Scientist: The target is a bacterial NifU family protein, or possibly one domain of it, and the binder is a nanobody.

Target sequence: MGIEILQEQLEGLKPVLDTAGRAISIVRAEGETITFKLVGFCNGCECSGSYKEGLQDLVREHCPEYSIVEFIED

Starting nanobody: QVQLVESGGGLVQAGGSLRLSCGASGTVDSGSMMGWYRQASGKQRELVASINIYGVTAYADSVKGRFTISRDNAKNTVYLQMNSLKPEDTAVYYCKAIEVTEDDMVVYWGQGTQVTVSS

Structure prediction before any mutation:
């Protein structure tokens, strides 16, 4: 499966994230690394932890070629 | 807690059809993304089809044109219509849901339902 499926899954989450004032986007996918941007989450606090774990699971399931998952937080 | 329950699996001859259903057994207000995965013996689990809350679908190349995913948001239920089945579609089919809450993003899996396609 590819990054396009992952992107569509992220778009499916947008209504709930928007209601909470949050956004998740893919800002880079190159080599073995995929990078997500997390907007509106707590400042590196526990609020983003389960979202990071969930995103790692999605990458493993849909885009396993990206063995390194990075996050950029606002 | 959310539990996903699959139904509709079984034995079918090649060229036949099956319809899988997956319903949430708990209180789930947001199946933001639901989908079907399958795992054949000795292989990795692979995405078959997914559908978001807007109704936008995605399909694995191997099933495009033959399988159709749909959902009933009021019942929090997802369906997979499988037509023109082939022996290579034989697998355990799993339902998946991603629930997003104020505090968490949680992935749920069903127990799986066997689909066997005989030649």
């Amino acid at each position: 499966m590819g990054i396009e499926i992952l992107q569509e899954q992220l778009e499916g989450l947008k209504p709930v994230l928007d209601t909470a004032g949050r956004a998740i986007s893919i800002v880079r996918a190159e080599g073995e690394t995929i990078t997500f941007k997390l907007v509106g989450f707590c400042n590196g606090c526990e609020c983003s932890g389960s979202y990071k774990e969930g995103l790692q699971d999605l990458v493993r399931e849909h885009c396993p070629e990206y063995s390194i998952v990075e996050f950029i937080e606002d | 807690q959310v539990q996903l329950v699959e139904s509709g699996g079984g034995l079918v001859q090649a060229g036949g059809s099956l319809r899988l259903s997956c319903g949430a057994s708990g209180t789930v207000d947001s199946g933001s993304m639901m989908g079907w995965y399958r795992q054949a013996s000795g292989k990795q689990r692979e995405l078959v089809a997914s559908i978001n809350i807007y109704g936008v679908t995605a399909y694995a190349d191997s099933v495009k044109g033959r399988f159709t995913i749909s959902r009933d948001n009021a019942k929090n239920t997802v369906y997979l219509q499988m037509n023109s089945l082939k022996p290579e579609d034989t697998a355990v089919y799993y339902c998946k849901a991603i629930e997003v809450t104020e505090d968490d993003m949680v992935v749920y899996w069903g127990q799986g339902t066997q689909v066997t396609v005989s030649s």

Which site are we looking at?

Colleague: A mostly helical surface, spanning target residues I5 to L17 and S50 to H62, with R22 in a loop and I24 in a strand. Every structure here, and every gain, loss or tie, is a computational estimate rather than a measurement. Numbering runs sequentially along each chain, with no antibody scheme.

Scientist: Mutations are always in the nanobody, and the residues they touch are the target's. Each trial is compared with the best design so far, the reference. The starting design has no reliable pose, so its contacts are unknown. Do I53L in CDR2 and M105R in CDR3 give it better affinity?

Colleague: No, poorer predicted affinity. The pose remains uncertain, so contacts offer no explanation.

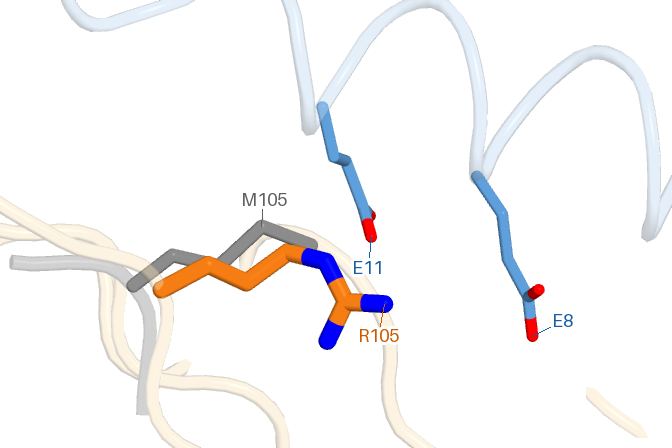
M105R near target E8 and E11, with the old binder laid onto the new pose; old side chains are gray, new ones orange and target residues blue. Each close-up shows one of several predicted models, with close polar atoms joined by dashes; the text follows the consensus of the predictions, so the two can differ.

Scientist: Is combining S32Y in CDR1 with V100S and D104S in CDR3 deleterious to binding?

Colleague: No, it is predicted to be neutral. There is still no dependable pose, so the tie says little about what these positions need.

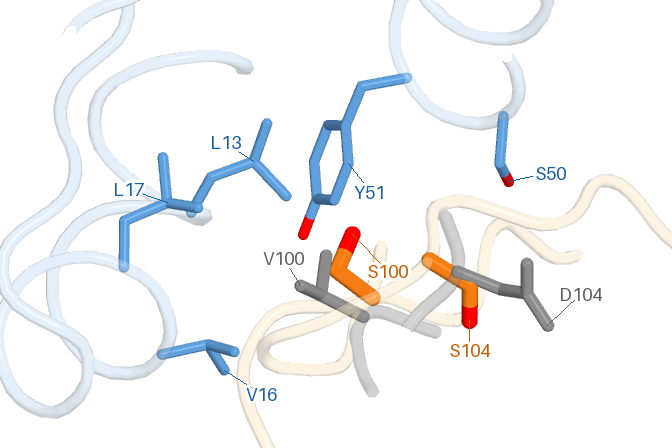
V100S and D104S with target L13, V16, L17, S50 and Y51.

Scientist: Assume Y54W is introduced in CDR2. Is binding predicted to drop?

Colleague: Yes, it is predicted to drop. Tryptophan enlarges an already bulky aromatic side chain, but without a settled pose, blaming size is only a guess.

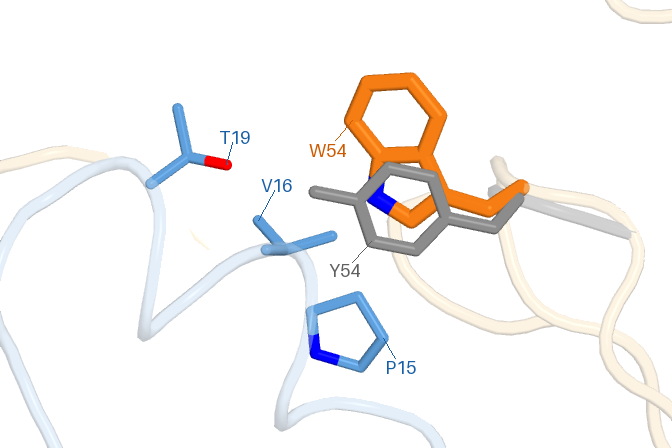
Y54W near target P15, V16 and T19, with the old binder laid onto the new pose.

Scientist: How does T57R, also in CDR2, bind compared with the reference?

Colleague: About as the reference does, in the model. The arginine makes no lasting contact with the target, which may be why its charge matters little.

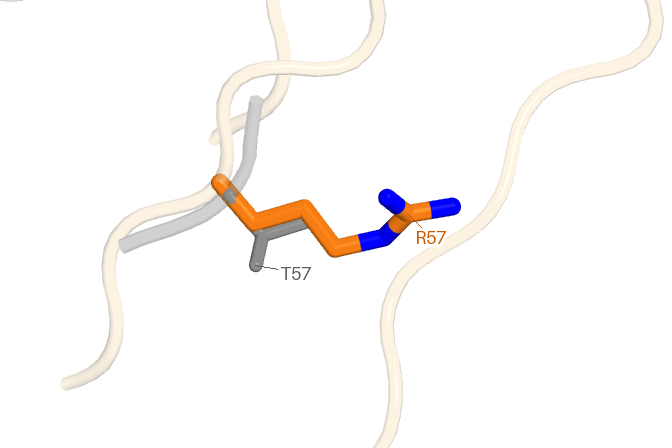
T57R, with the old binder laid onto the new pose and no target residue near enough to draw.

Scientist: Do E102F and M105I, both in CDR3, give better affinity?

Colleague: No, the computed affinity is poorer. Making the loop more hydrophobic this way yields no trustworthy pose, and the two effects can't be separated.

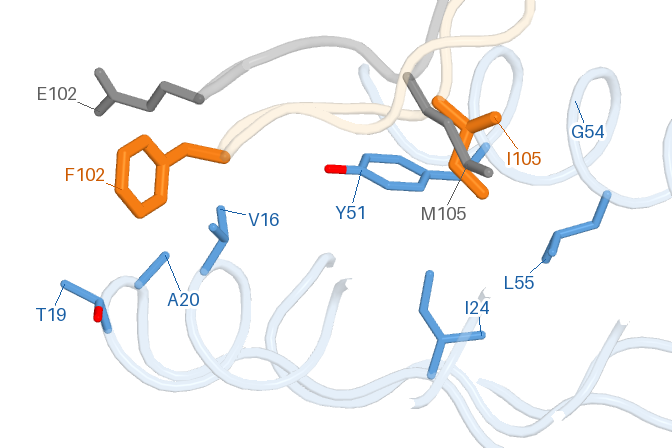
M105I and E102F with target V16, T19, A20, I24, Y51, G54 and L55.

Scientist: Is T101M with M105T, in the same loop, deleterious?

Colleague: Yes, it is predicted to be deleterious, again with no clear pose. Each variant replacing M105 has fared worse so far, though each carries another mutation too.

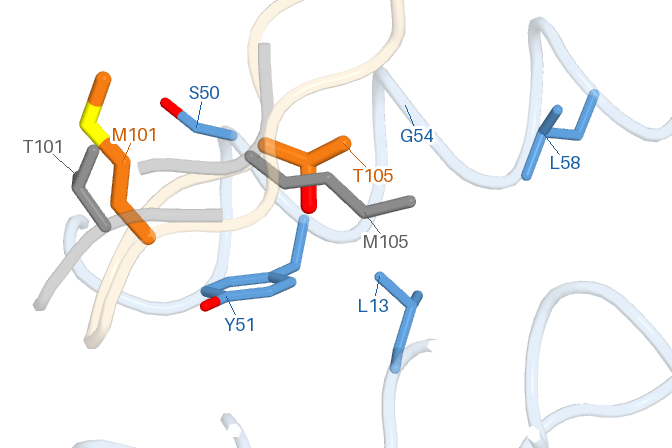
M105T and T101M with target L13, S50, Y51, G54 and L58.

Scientist: Suppose S32A in CDR1 and Y54L in CDR2 go into the starting design. Is binding predicted to drop?

Colleague: No, it's predicted to rise, and a credible pose emerges. A32 rests against V16, and L54 against P15. Both mutations remove a hydroxyl and leave an aliphatic side chain, which plausibly suits this nonpolar patch, although neither can take the credit alone. This becomes the reference.

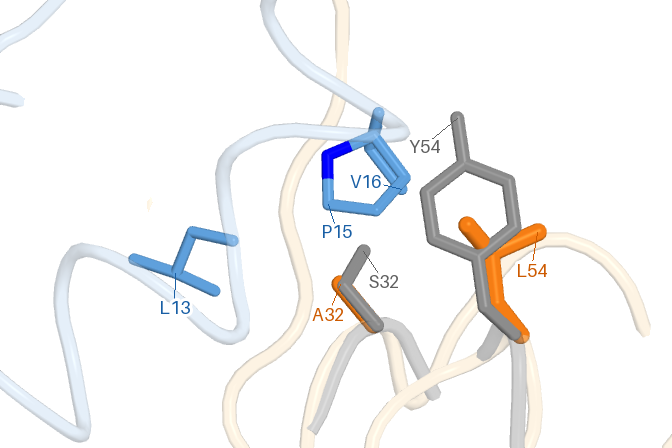
Y54L and S32A with target L13, P15 and V16, the old binder laid onto the new pose.

Scientist: Next come M33D, I53N and V100H. M33 in CDR1 lies against Q9 and G12, I53 grazes P15 and V16, and V100 packs against L13, V16 and Y51. How does this variant compare?

Colleague: It is predicted to bind far more weakly, and the pose is no longer reliable. Three hydrophobic side chains become polar or charged at once. Burying such groups without partners is costly, which is a likely cause.

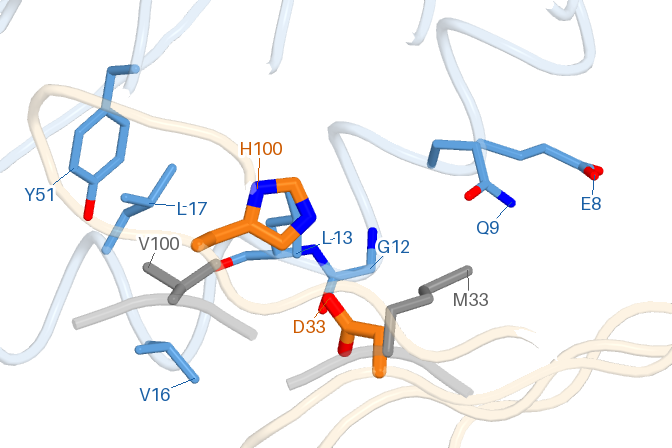
V100H and M33D with target Q9, G12, L13, V16 and Y51, the variant laid onto the earlier design's pose.

Scientist: Take N52S in CDR2 with E102Y and D103W. N52 packs against G12, the E102 backbone hydrogen-bonds to R22, and D103 only brushes the target's C47, S50 and Y51. Is affinity better?

Colleague: No, predicted affinity is about equal. Y102 keeps the backbone bond and adds packing on R22, and W103 meets C47, while S52 hardly reaches G12. Elsewhere, nanobody Y37 bonds to H62 and I98 meets target L58, but V100 loses L13 and V107 loses that same L58. Gains and losses may cancel, and the reference stays.

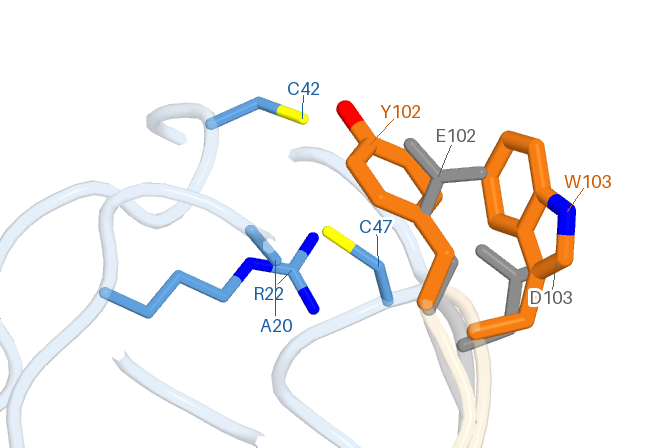
E102Y and D103W with target A20, R22, C42 and C47.

Scientist: Now I53L, K96T and M105T. I53 is marginal at P15 and V16. K96 in CDR3 hydrogen-bonds to Q9 and H62 and forms a salt bridge with E61. M105 sits against the target's L13, Y51, G54, L55 and L58. Is the set deleterious?

Colleague: Yes, severely so in the prediction, and no convincing pose remains. Threonine has neither lysine's charge nor methionine's reach, so the variant probably gives up both a salt bridge and a hydrophobic anchor.

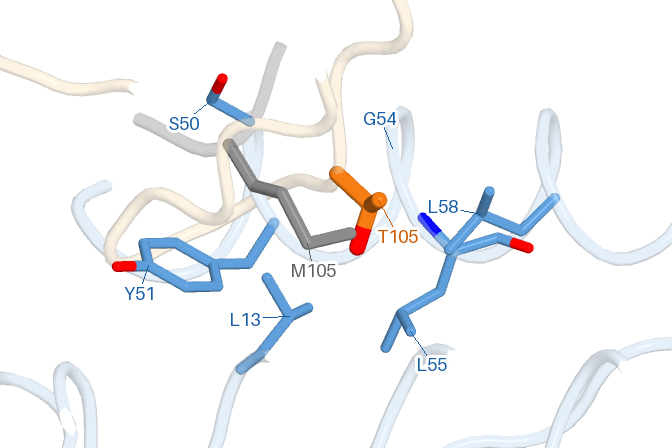
M105T with target L13, Y51, G54, L55 and L58, the variant laid onto the earlier design's pose.

Scientist: V107 in CDR3 packs against target L58. Assume V107H is introduced. Is binding predicted to drop?

Colleague: No, it's predicted to rise sharply. H107 packs against the target's G54, D57 and L58, and hydrogen-bonds to E61 and the G54 backbone. Its ring seems well suited to a spot where nonpolar and acidic groups meet.

Other contacts shift too. Nanobody Y37, S50 and N52 gain hydrogen bonds to H62, Q9 and the G12 backbone respectively, while K96 loses its bonds to Q9 and H62, and V100 loses L13. This single mutation is carried into the new reference.

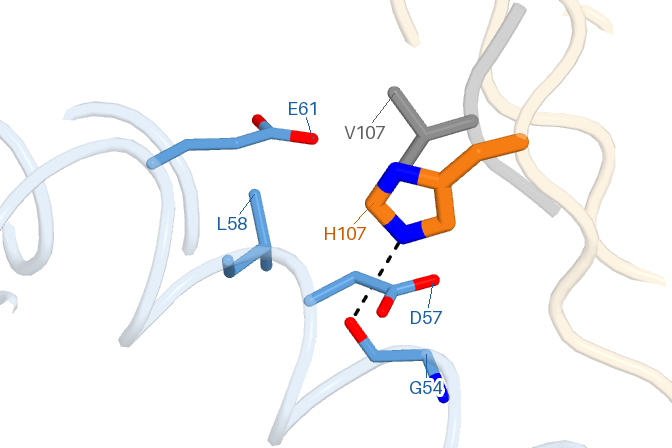
V107H with target G54, D57, L58 and E61.

Scientist: K96 still has its salt bridge to E61, and H107 has that packing and those two hydrogen bonds. How does K96Y with H107L compare?

Colleague: It binds more weakly than the reference, by prediction. Y96 bonds to Q9, but the salt bridge is gone. L107 retains the packing without the hydrogen bonds, and M105 loses a backbone bond to target S50. Packing alone apparently can't replace these polar links.

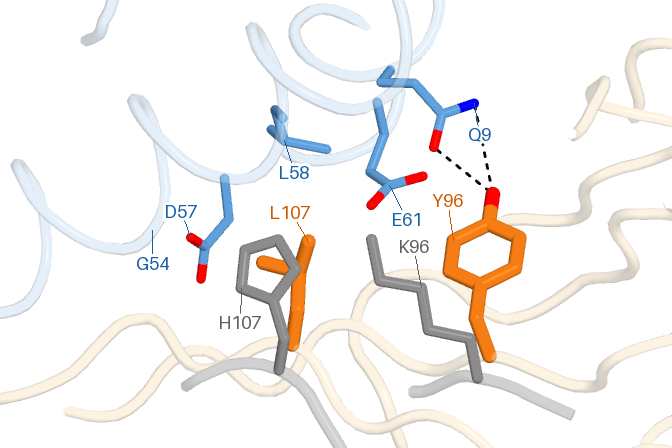
H107L and K96Y with target Q9, G54, D57, L58 and E61.

Scientist: Consider H107L alongside I53T and D104T. I53 just skims P15 and V16, while D104 packs against target S50 and hydrogen-bonds to it. Does that give better affinity?

Colleague: No, poorer modelled affinity. T53 stays marginal, T104 keeps only the packing, and L107 now packs against D57 alone. Nanobody S50 also loses its bond to Q9. Both leucine variants do worse, which fits a role for histidine's polar ring, though neither isolates it.

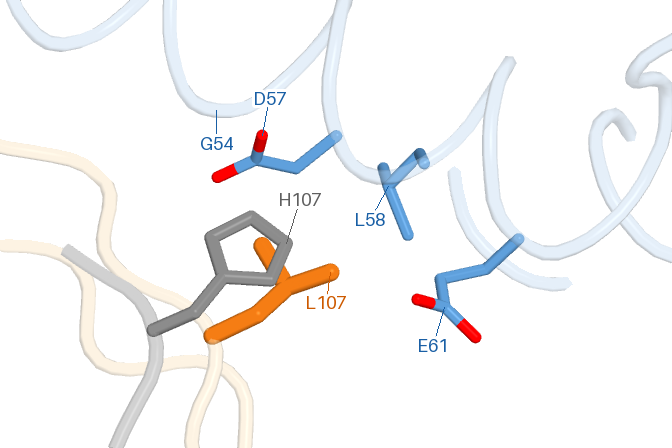
H107L with target G54, D57, L58 and E61.

Scientist: What about A58L in CDR2, with V100L and D104A? A58 scarcely reaches E8, V100 packs against V16 and Y51, and D104 has its bond to target S50. Are they deleterious?

Colleague: No, they are predicted to be strongly advantageous. Nanobody L58 packs against E8, and L100 reaches L13, V16, L17 and Y51. A104 only grazes target S50 and Y51. M105 loses its backbone bond to that serine but gains packing on target L58. Leucine's extra length probably fills the hydrophobic patch better than valine, though the mutations aren't separated. All three join the reference.

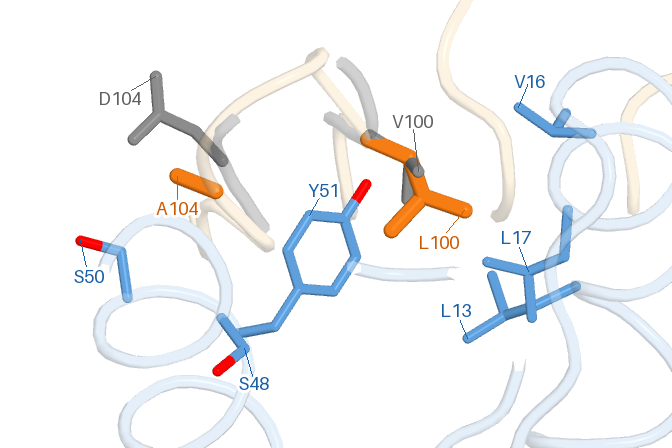
V100L and D104A with target L13, V16, L17, S48, S50 and Y51.

Scientist: A32 rests on V16, and the nanobody's S50, in CDR2, hydrogen-bonds to Q9. With A32T and S50K, is binding predicted to drop?

Colleague: Yes, it is predicted to drop steeply. T32 touches L13 as well as V16, and K50 trades the Q9 bond for packing on E8 and a bond to its backbone. Meanwhile M105 loses target L58, and H107 loses its packing on G54. The larger side chains may push the nanobody out of its close fit.

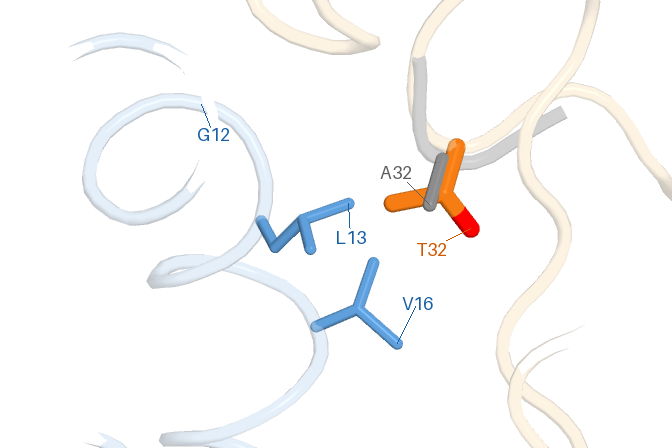
A32T with target G12, L13 and V16.

Scientist: V56 in CDR2 has no consistent target contact. How does V56R compare?

Colleague: It is expected to bind about as the reference does. R56 forms salt bridges with E8 and E11 and packs against E11, yet brings no clear gain. Perhaps these pairs barely repay the cost of shedding water and ordering a flexible side chain. The valine stays.

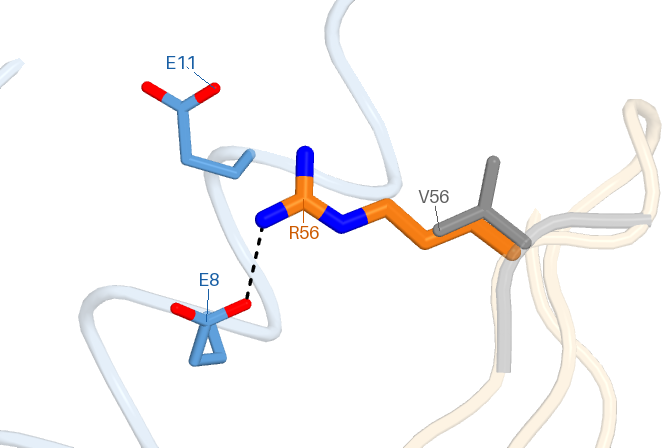
V56R with target E8 and E11.

Scientist: In CDR1, S30 makes no lasting contact, and M33 lies against Q9 and G12. Do S30P and M33L give better affinity?

Colleague: No, about equal computed affinity. P30 stays clear of the target, L33 packs against Q9 and L13, and M105 loses target L58. Leucine seems a workable hydrophobic substitute here, but neither mutation is kept.

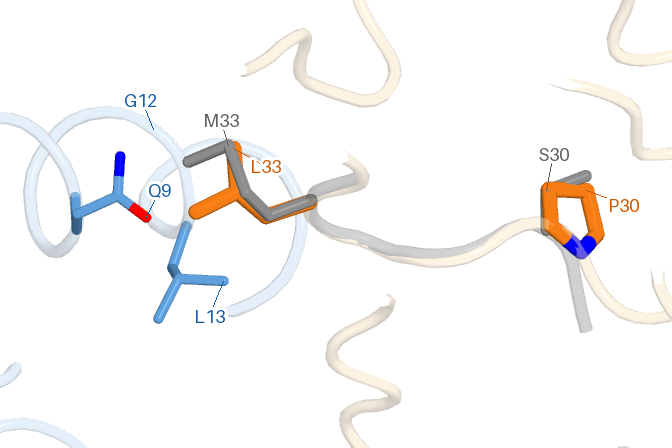
M33L and S30P with target Q9, G12 and L13.

Scientist: Nanobody S50 bonds to Q9, and M105 packs against the target's Y51, G54, L55 and L58. Is S50A with M105I deleterious?

Colleague: Yes, the predicted loss is large. A50 has no hydroxyl and hardly touches Q9. I105 keeps three partners but misses target L58, while L100 loses Y51 and H107 loses its packing on G54. The missing hydrogen bond and isoleucine's shorter, branched shape could both contribute.

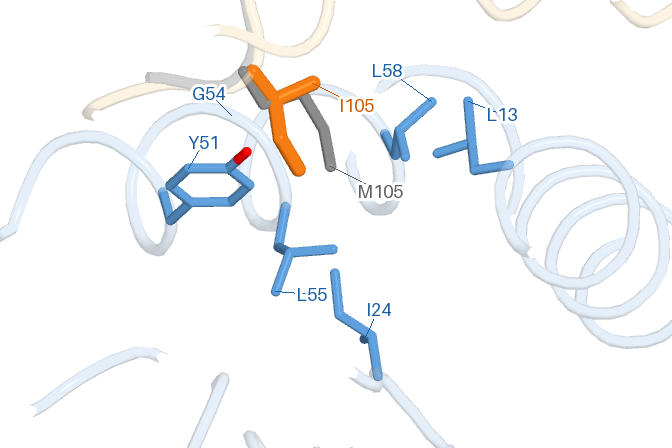
M105I with target L13, I24, Y51, G54, L55 and L58.

Scientist: Which design comes out best overall?

Colleague: The one carrying S32A, Y54L, A58L, V100L, D104A and V107H. It is predicted to bind far better than the start, with a confidently modelled interface.

Final sequence: QVQLVESGGGLVQAGGSLRLSCGASGTVDSGAMMGWYRQASGKQRELVASINILGVTLYADSVKGRFTISRDNAKNTVYLQMNSLKPEDTAVYYCKAIELTEDAMVHYWGQGTQVTVSS

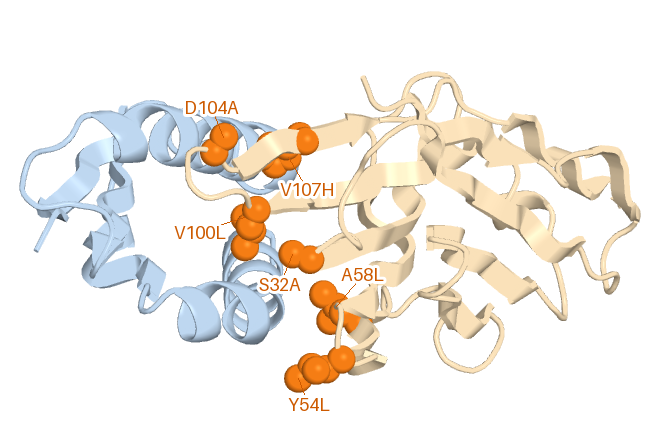
The whole final complex, with the target pale blue, the binder pale orange and side chains that differ from the start as orange spheres.

Scientist: So what does this target want from a binder?

Colleague: The predictions favor a hydrophobic center supplied by CDR3: leucine at 100 against L13, V16, L17 and Y51, and methionine at 105 against the target's Y51, G54, L55 and L58. Along the other helix, they favor a small alanine at 32 on V16, leucine at 54 on P15, and methionine or leucine at 33 beside Q9.

Around that center, they favor well-placed polar groups. Histidine at 107, bonding to the G54 backbone, has the clearest support from a single mutation. Nanobody K96 pairs with E61, its S50 bonds to Q9 and its N52 to the G12 backbone. Framework Y37 bonds to E61 and H62, and the backbones of T101 and E102 hold Y51 and R22.

The predictions argue against tryptophan at 54 and, with less certainty because the mutations come in groups, against replacing M105, K96, H107 or the nanobody's S50, or making several hydrophobic contact residues polar together. Extra salt bridges from position 56 bring no predicted advantage.